Reading a minibinder interface with an Hpt domain

The target is an Hpt domain-containing protein from Alloalcanivorax, possibly just one domain of it: MQEPAVLNDGVIAELRDIMGGDFETLVESYRQDGRQRLDALQQAIREGHAEGVRQQAHSFKGSSGNLGAQRVSALCLEMEQLARDDQVDAAGDRLAALEQAFEESCQALGAQPA

The starting design is a 78-residue helical minibinder: SKKEKAERYKKAVENALKALKKNFPEQVKQPEDQPIENLLDIILMIARIVREEPDPEMRKELKEILAPVVEELKKQKQ

Folding the sequences together gives this model.
Amino acid sequence: MQEPAVLNDGVIAELRDIMGGDFETLVESYRQDGRQRLDALQQAIREGHAEGVRQQAHSFKGSSGNLGAQRVSALCLEMEQLARDDQVDAAGDRLAALEQAFEESCQALGAQPA
Amino acid sequence: SKKEKAERYKKAVENALKALKKNFPEQVKQPEDQPIENLLDIILMIARIVREEPDPEMRKELKEILAPVVEELKKQKQ
């Protein structure tokens, strides 16, 4: 399996153009949303709740893909598929990589203001 | 005030989706259908549509739909 680049540069460039001075607000909103979803994923995995994993992974995949966080989106797709097949432990094996990809995405986007 | 913020949030989502469905019906259609429930997802959808839209007047329309959504997102941070 090939690991995609962390960000889709084309999508990010257009987001910066469209958002202008509000780009930081968008990135911070994504950071908060993603942290909440990572916490929910961890909880659902700990509880063996496959539908909870599927729902969160599905939603996180969508927002990340539209943002251009394509590595996050790819990992979410894997976790969604594993959860759909009731393989919660295997989905849980992806959580550390997902969290790292998310943190790298936010850092690359400048999510931590001065 | 928390109840008012939640109602404003829902209204902002509804208004933006209504405008998008009216003016860009094919672009907002999602066949596997994740309901759009938050301002982040609406902003990201609009950005995707703008990227795919070559007509400057339609891009202007999209930015006009975007502006109140971004304003509401900023208010929610407070």

The site lies across the target's helices. Val11, Leu15, Ile18, Met19, Leu26, Tyr30 and Leu67 offer hydrophobic surface, accompanied by acidic residues such as Glu14, Asp22 and Glu28 and polar ones such as Thr25, Ser29, His58 and Asn66. The binder faces it mainly with helices 3 and 4.

All structures and binding effects here are computed predictions, not laboratory measurements. Each step mutates the best design so far, the incumbent, and is compared with it.

What does L39P do at the start of binder helix 3? The variant ranks worse and is dropped. Neither leucine nor proline has a steady contact with the target here, so the contacts do not explain the result. Leu39 may instead support the binder's own fold.

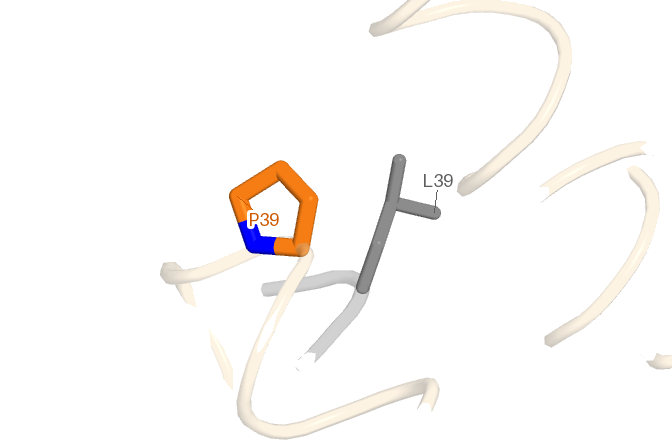
The L39P mutation, with the old side chain gray and the new one orange; target residues are blue in close-ups, though none is near enough to appear here. Only one of the repeated predictions is pictured each time, with dashes for its possible hydrogen bonds; the text counts only contacts that most of the models share.

How does R48L/R51P fare, farther along that helix? Computed binding goes down sharply, and the starting design stays. Binder Arg48 grazes target Asn66 and Arg51 rests against target Val11 and Glu14, whereas the variant cannot be placed reliably on the target. Proline lacks the backbone hydrogen that a helix needs beyond its first turn, which makes it a suspect, but the mutations are not tested separately.

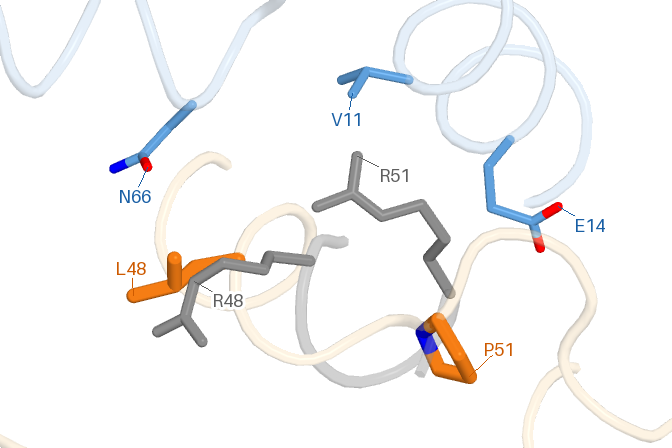
The R48L/R51P mutations, with target Val11, Glu14 and Asn66.

What happens with L73H in binder helix 4? It is predicted to diminish binding and is not kept. Leu73 lies against target Thr25 and Ser29, while histidine retains only Thr25. Even polar residues offer carbon surfaces, and leucine seems to cover these better than a flat, more polar ring does.

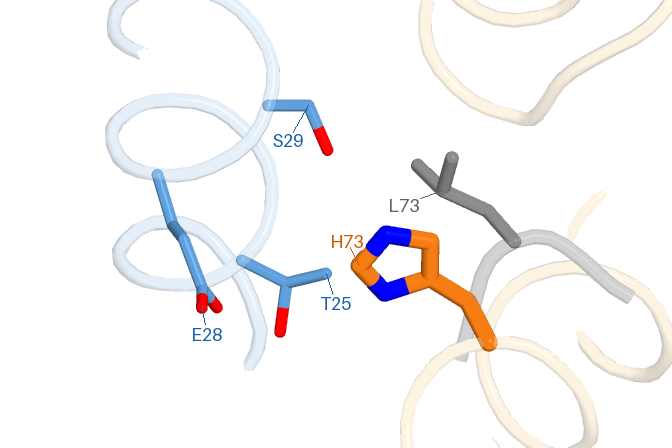
The L73H mutation beside target Thr25, Glu28 and Ser29.

What about L44Q, in the middle of binder helix 3? It ranks far worse, so Leu44 stays. The leucine nestles among target Leu26, Ser63, Asn66 and Leu67, and with glutamine no dependable bound arrangement emerges. A likely reason is that burying an amide between leucines costs it hydrogen bonds to water without adequate replacements.

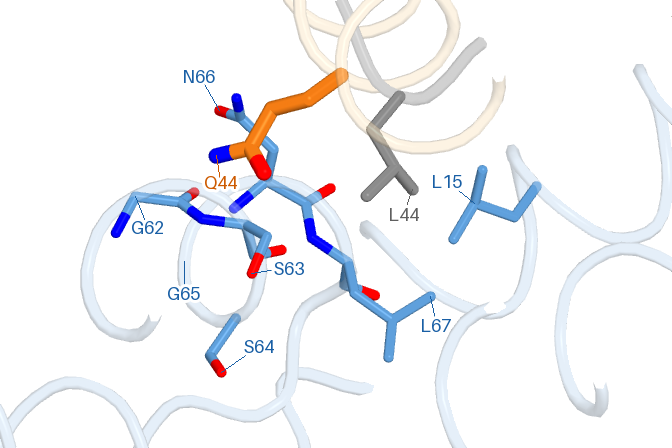
The L44Q variant laid onto the earlier design's pose, with target Leu15 and Gly62 through Leu67.

How does A47Q, one turn along, compare? Computed binding goes down, and the mutation is set aside. Binder Ala47 touches target Leu15, and glutamine reaches Ile18 as well. Both neighbors are hydrophobic, so the extra contact probably fails to repay the cost of putting a polar group there.

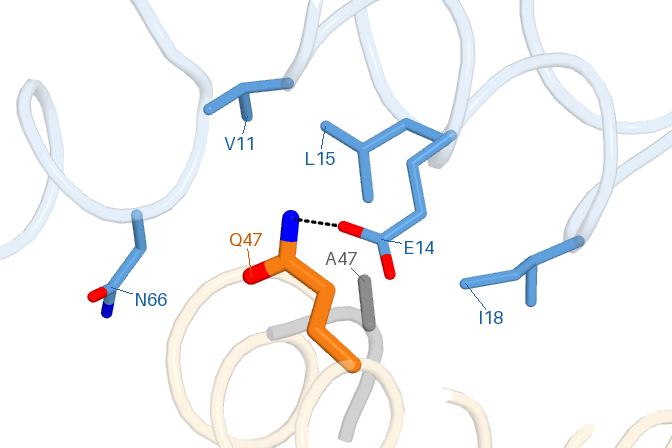
The A47Q mutation near target Glu14, Leu15 and Ile18.

What follows from I43K/L44S? The pair is predicted to diminish binding greatly and is discarded. In the incumbent, Ile43 meets target Met19 and Leu26, next to Leu44 on target Leu26 and Leu67. The variant's position on the target is uncertain. A charge and a small hydroxyl presumably suit this oily patch poorly, though their shares of the loss are unknown.

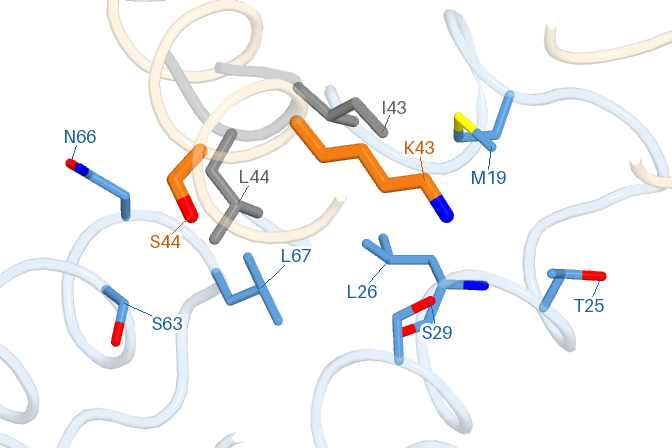
The I43K/L44S mutations, with target Met19, Leu26, Ser63 and Leu67.

Does K77R in binder helix 4 make a difference? Computed binding is about unchanged, and the incumbent stands. Lys77 only brushes target Glu28, while arginine settles more fully against it. Both are long and positively charged, which may make them nearly interchangeable here.

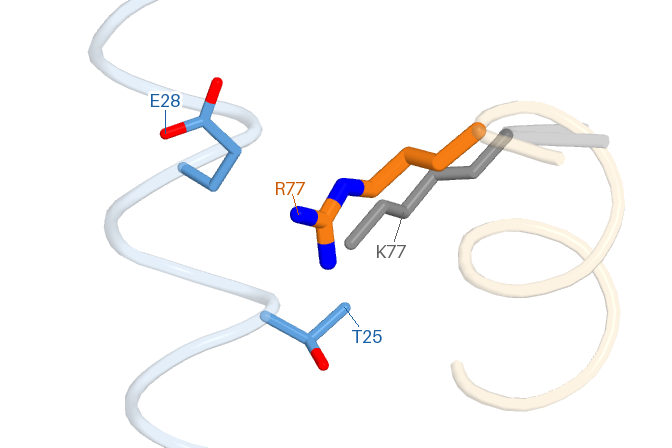
The K77R mutation beside target Thr25 and Glu28.

Where does I43Y/L44M, a largely hydrophobic exchange, land? It ranks far worse and is left behind. Binder Ile43 and Leu44 together cover target Met19, Leu26 and Leu67, but their replacements yield no trustworthy model of the complex. Shape may matter as well as hydrophobicity, although either the bulky ring or the flexible methionine, or both, could be responsible.

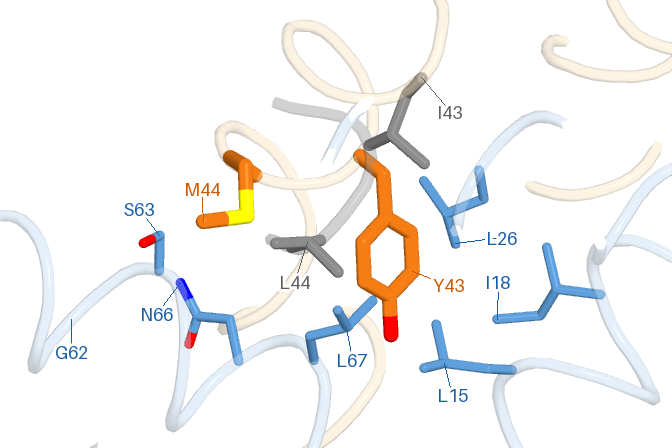
The I43Y/L44M mutations among target Leu15, Ile18, Leu26, Asn66 and Leu67.

What comes of Q34H/I43V, which alters a binder loop and helix 3? Computed binding goes down, so neither mutation is kept. Gln34 hydrogen-bonds to target His58, whereas histidine finds no lasting partner. Val43 keeps isoleucine's contacts with target Met19 and Leu26, but binder Leu44 loses target Leu26 and Leu67, and binder Leu40 loses target Ser29. The missing bond and looser packing could both contribute.

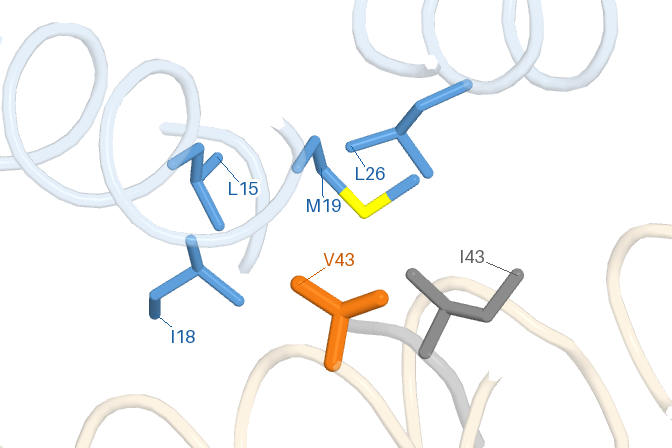
The I43V mutation, with target Leu15, Ile18, Met19 and Leu26.

What does A47L do in helix 3? It is predicted to boost binding, and this variant becomes the incumbent. Where alanine meets only target Leu15, leucine also reaches Ile18, Met19 and Leu26, apparently filling a hydrophobic hollow without glutamine's polar penalty. Binder Arg51 gains a salt bridge to target Glu14 and contact with Leu15, and binder Lys74 reaches target Thr25. Meanwhile, binder Ile43 gives up target Met19 and Leu26.

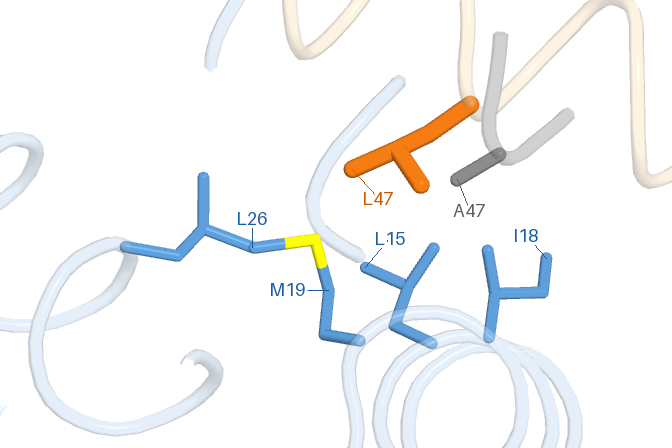
The A47L mutation among target Leu15, Ile18, Met19 and Leu26.

How does an aromatic ring fare at the same position, with L47Y? Computed binding falls steeply, and Leu47 stays. Tyrosine keeps target Leu15 and Ile18 but trades Met19 and Leu26 for Val11 and Glu14, hydrogen-bonding to the latter. Binder Ile43 regains its earlier contacts, while binder Leu44 loses target Leu26 and binder Asp41 loses a salt bridge to target Arg37. The ring seems too large for the hollow, and a new hydrogen bond does not compensate.

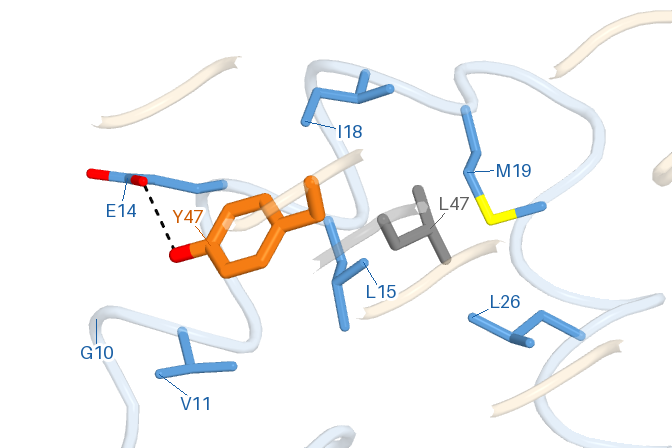
The L47Y mutation, with target Val11, Glu14, Leu15, Ile18, Met19 and Leu26.

And what of L47M, which is closer to leucine in size? It too ranks far worse and is dropped. Methionine lies along target Glu14, Leu15 and Ile18, leaving Met19 and Leu26, and binder Arg51 loses its salt bridge to target Glu14. Of the residues tried at 47, only leucine reaches target Met19 and Leu26, suggesting that its branched shape is what fits.

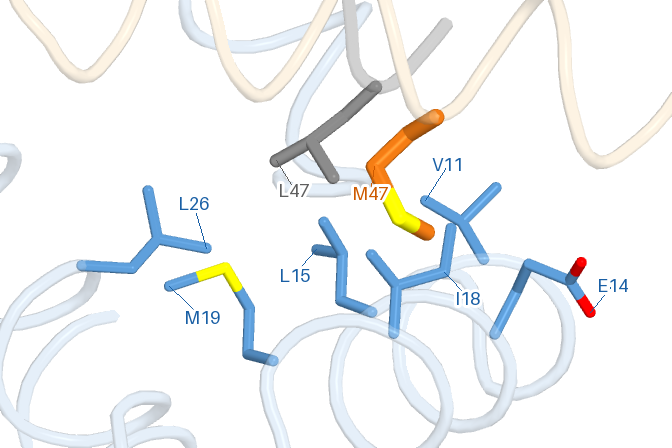
The L47M mutation, with target Glu14, Leu15, Ile18, Met19 and Leu26.

What is the effect of L66V in binder helix 4? It is predicted to diminish binding, so the incumbent holds. Leu66 skims target Ile18 and Met19, while the shorter valine makes no steady contact. Binder Leu47 also loses target Leu26, although the binder's loop gains contacts with target His58 and Ser59. Leu66 may help brace the hydrophobic center from its edge.

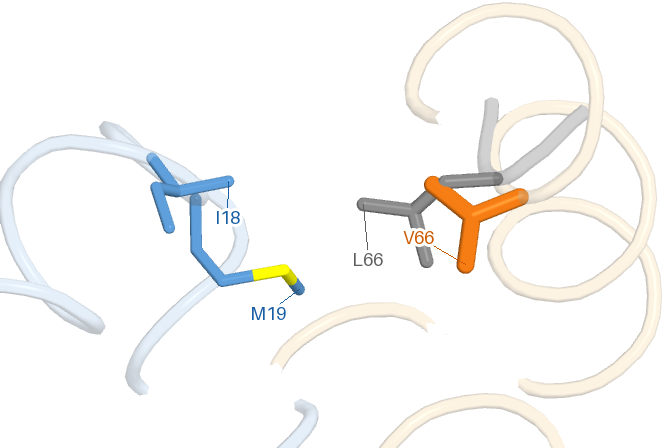
The L66V mutation near target Ile18 and Met19.

How does the binder respond to L40P, early in helix 3? The variant ranks about the same and is not adopted. Leu40 touches target Ser29, Tyr30 and Asp33, and proline keeps only Ser29. Binder Leu47, Lys74 and Lys77 also lose contacts, but binder Asp41 gains a hydrogen bond to target Ser63, and Ile43 returns to target Met19 and Leu26. These shifts may cancel, and a helix's first turn can often accommodate proline.

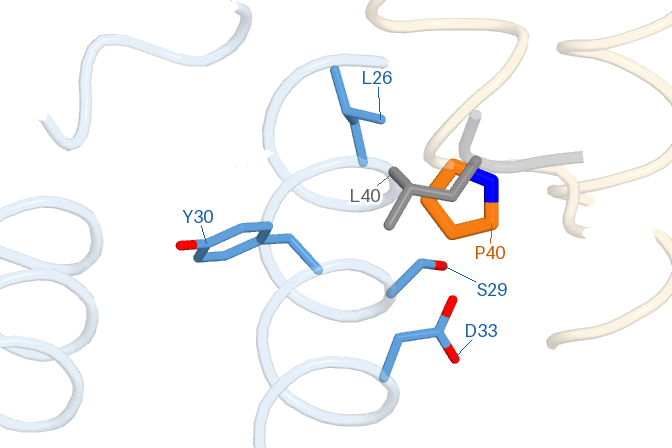
The L40P mutation beside target Leu26, Ser29, Tyr30 and Asp33.

What happens with Y9A, over in binder helix 1? Computed binding goes up, and Y9A joins A47L in the incumbent. Neither tyrosine nor alanine has a steady contact with the target. Elsewhere, binder Gln34 now touches target Gly62, and binder Lys74 leans on target Asp22. The effect may be indirect, and the contacts do not show how it arises.

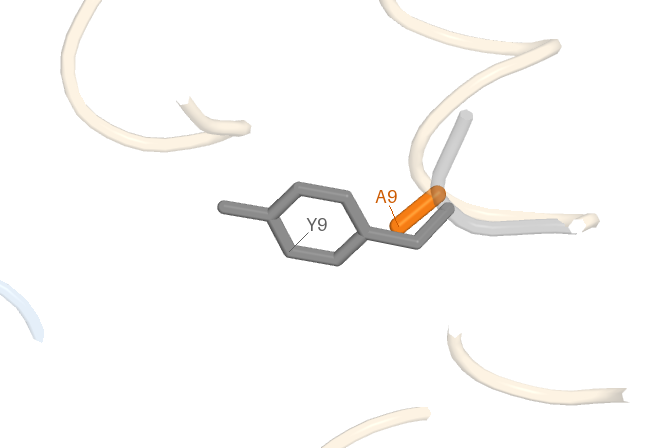
The Y9A mutation, with no target residue near enough to draw.

What does P31F/K77L do, in binder helices 2 and 4? It ranks better, and both mutations are carried forward. Phe31 lightly touches target Asn66, where proline has no steady contact. Lys77 contacts target Glu28 and hydrogen-bonds to Gln32, whereas leucine spreads across target Thr25, Glu28 and Ser29. Binder Gln34 and Arg48 each trade a packing contact for a hydrogen bond to target Asn66. Broader coverage by Leu77 is a plausible contributor, but neither mutation can be credited alone.

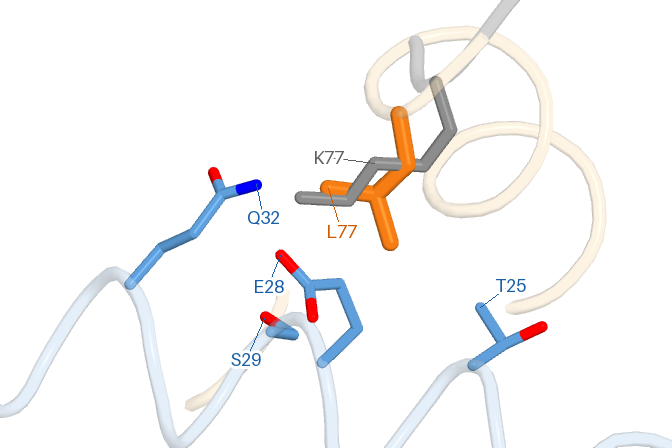
The K77L mutation, with target Thr25, Glu28, Ser29 and Gln32.

The best design overall carries Y9A/P31F/A47L/K77L. It ranks far better than the start, and its interface is predicted with confidence.

Its sequence is: SKKEKAERAKKAVENALKALKKNFPEQVKQFEDQPIENLLDIILMILRIVREEPDPEMRKELKEILAPVVEELKKQLQ

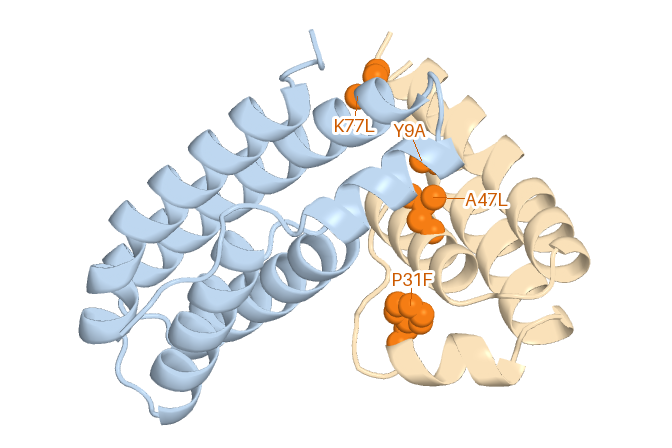
The final complex, with the target pale blue, the binder pale orange and the side chains changed by Y9A/P31F/A47L/K77L as orange spheres.

For this target, the predictions favor a center of well-fitted leucines on binder helix 3. Leu44 sits against target Leu26 and Leu67, and Leu47 spans target Leu15, Ile18, Met19 and Leu26. On helix 4 they favor Leu66 beside that center and Leu73 over target Thr25 and Ser29. Leu77 extends this surface, though it is supported only in combination with Phe31. Position 40 appears more forgiving, and away from the interface Ala9 and Leu39 are preferred for reasons the contacts leave open.

Around the center, the modelled complex pairs binder Arg51 with target Glu14, Lys74 with target Asp22 and Glu37 with target Arg37, while binder Gln34 and Arg48 hydrogen-bond to target Asn66. No step tests these polar partners singly. The predictions argue against polar replacements at binder positions 44, 47 and 73, against shortening Leu66, and, less certainly, against proline late in helix 3. At position 47 they also disfavor tyrosine and methionine, so the side chain there appears to need the shape of the hollow as well as its hydrophobic character.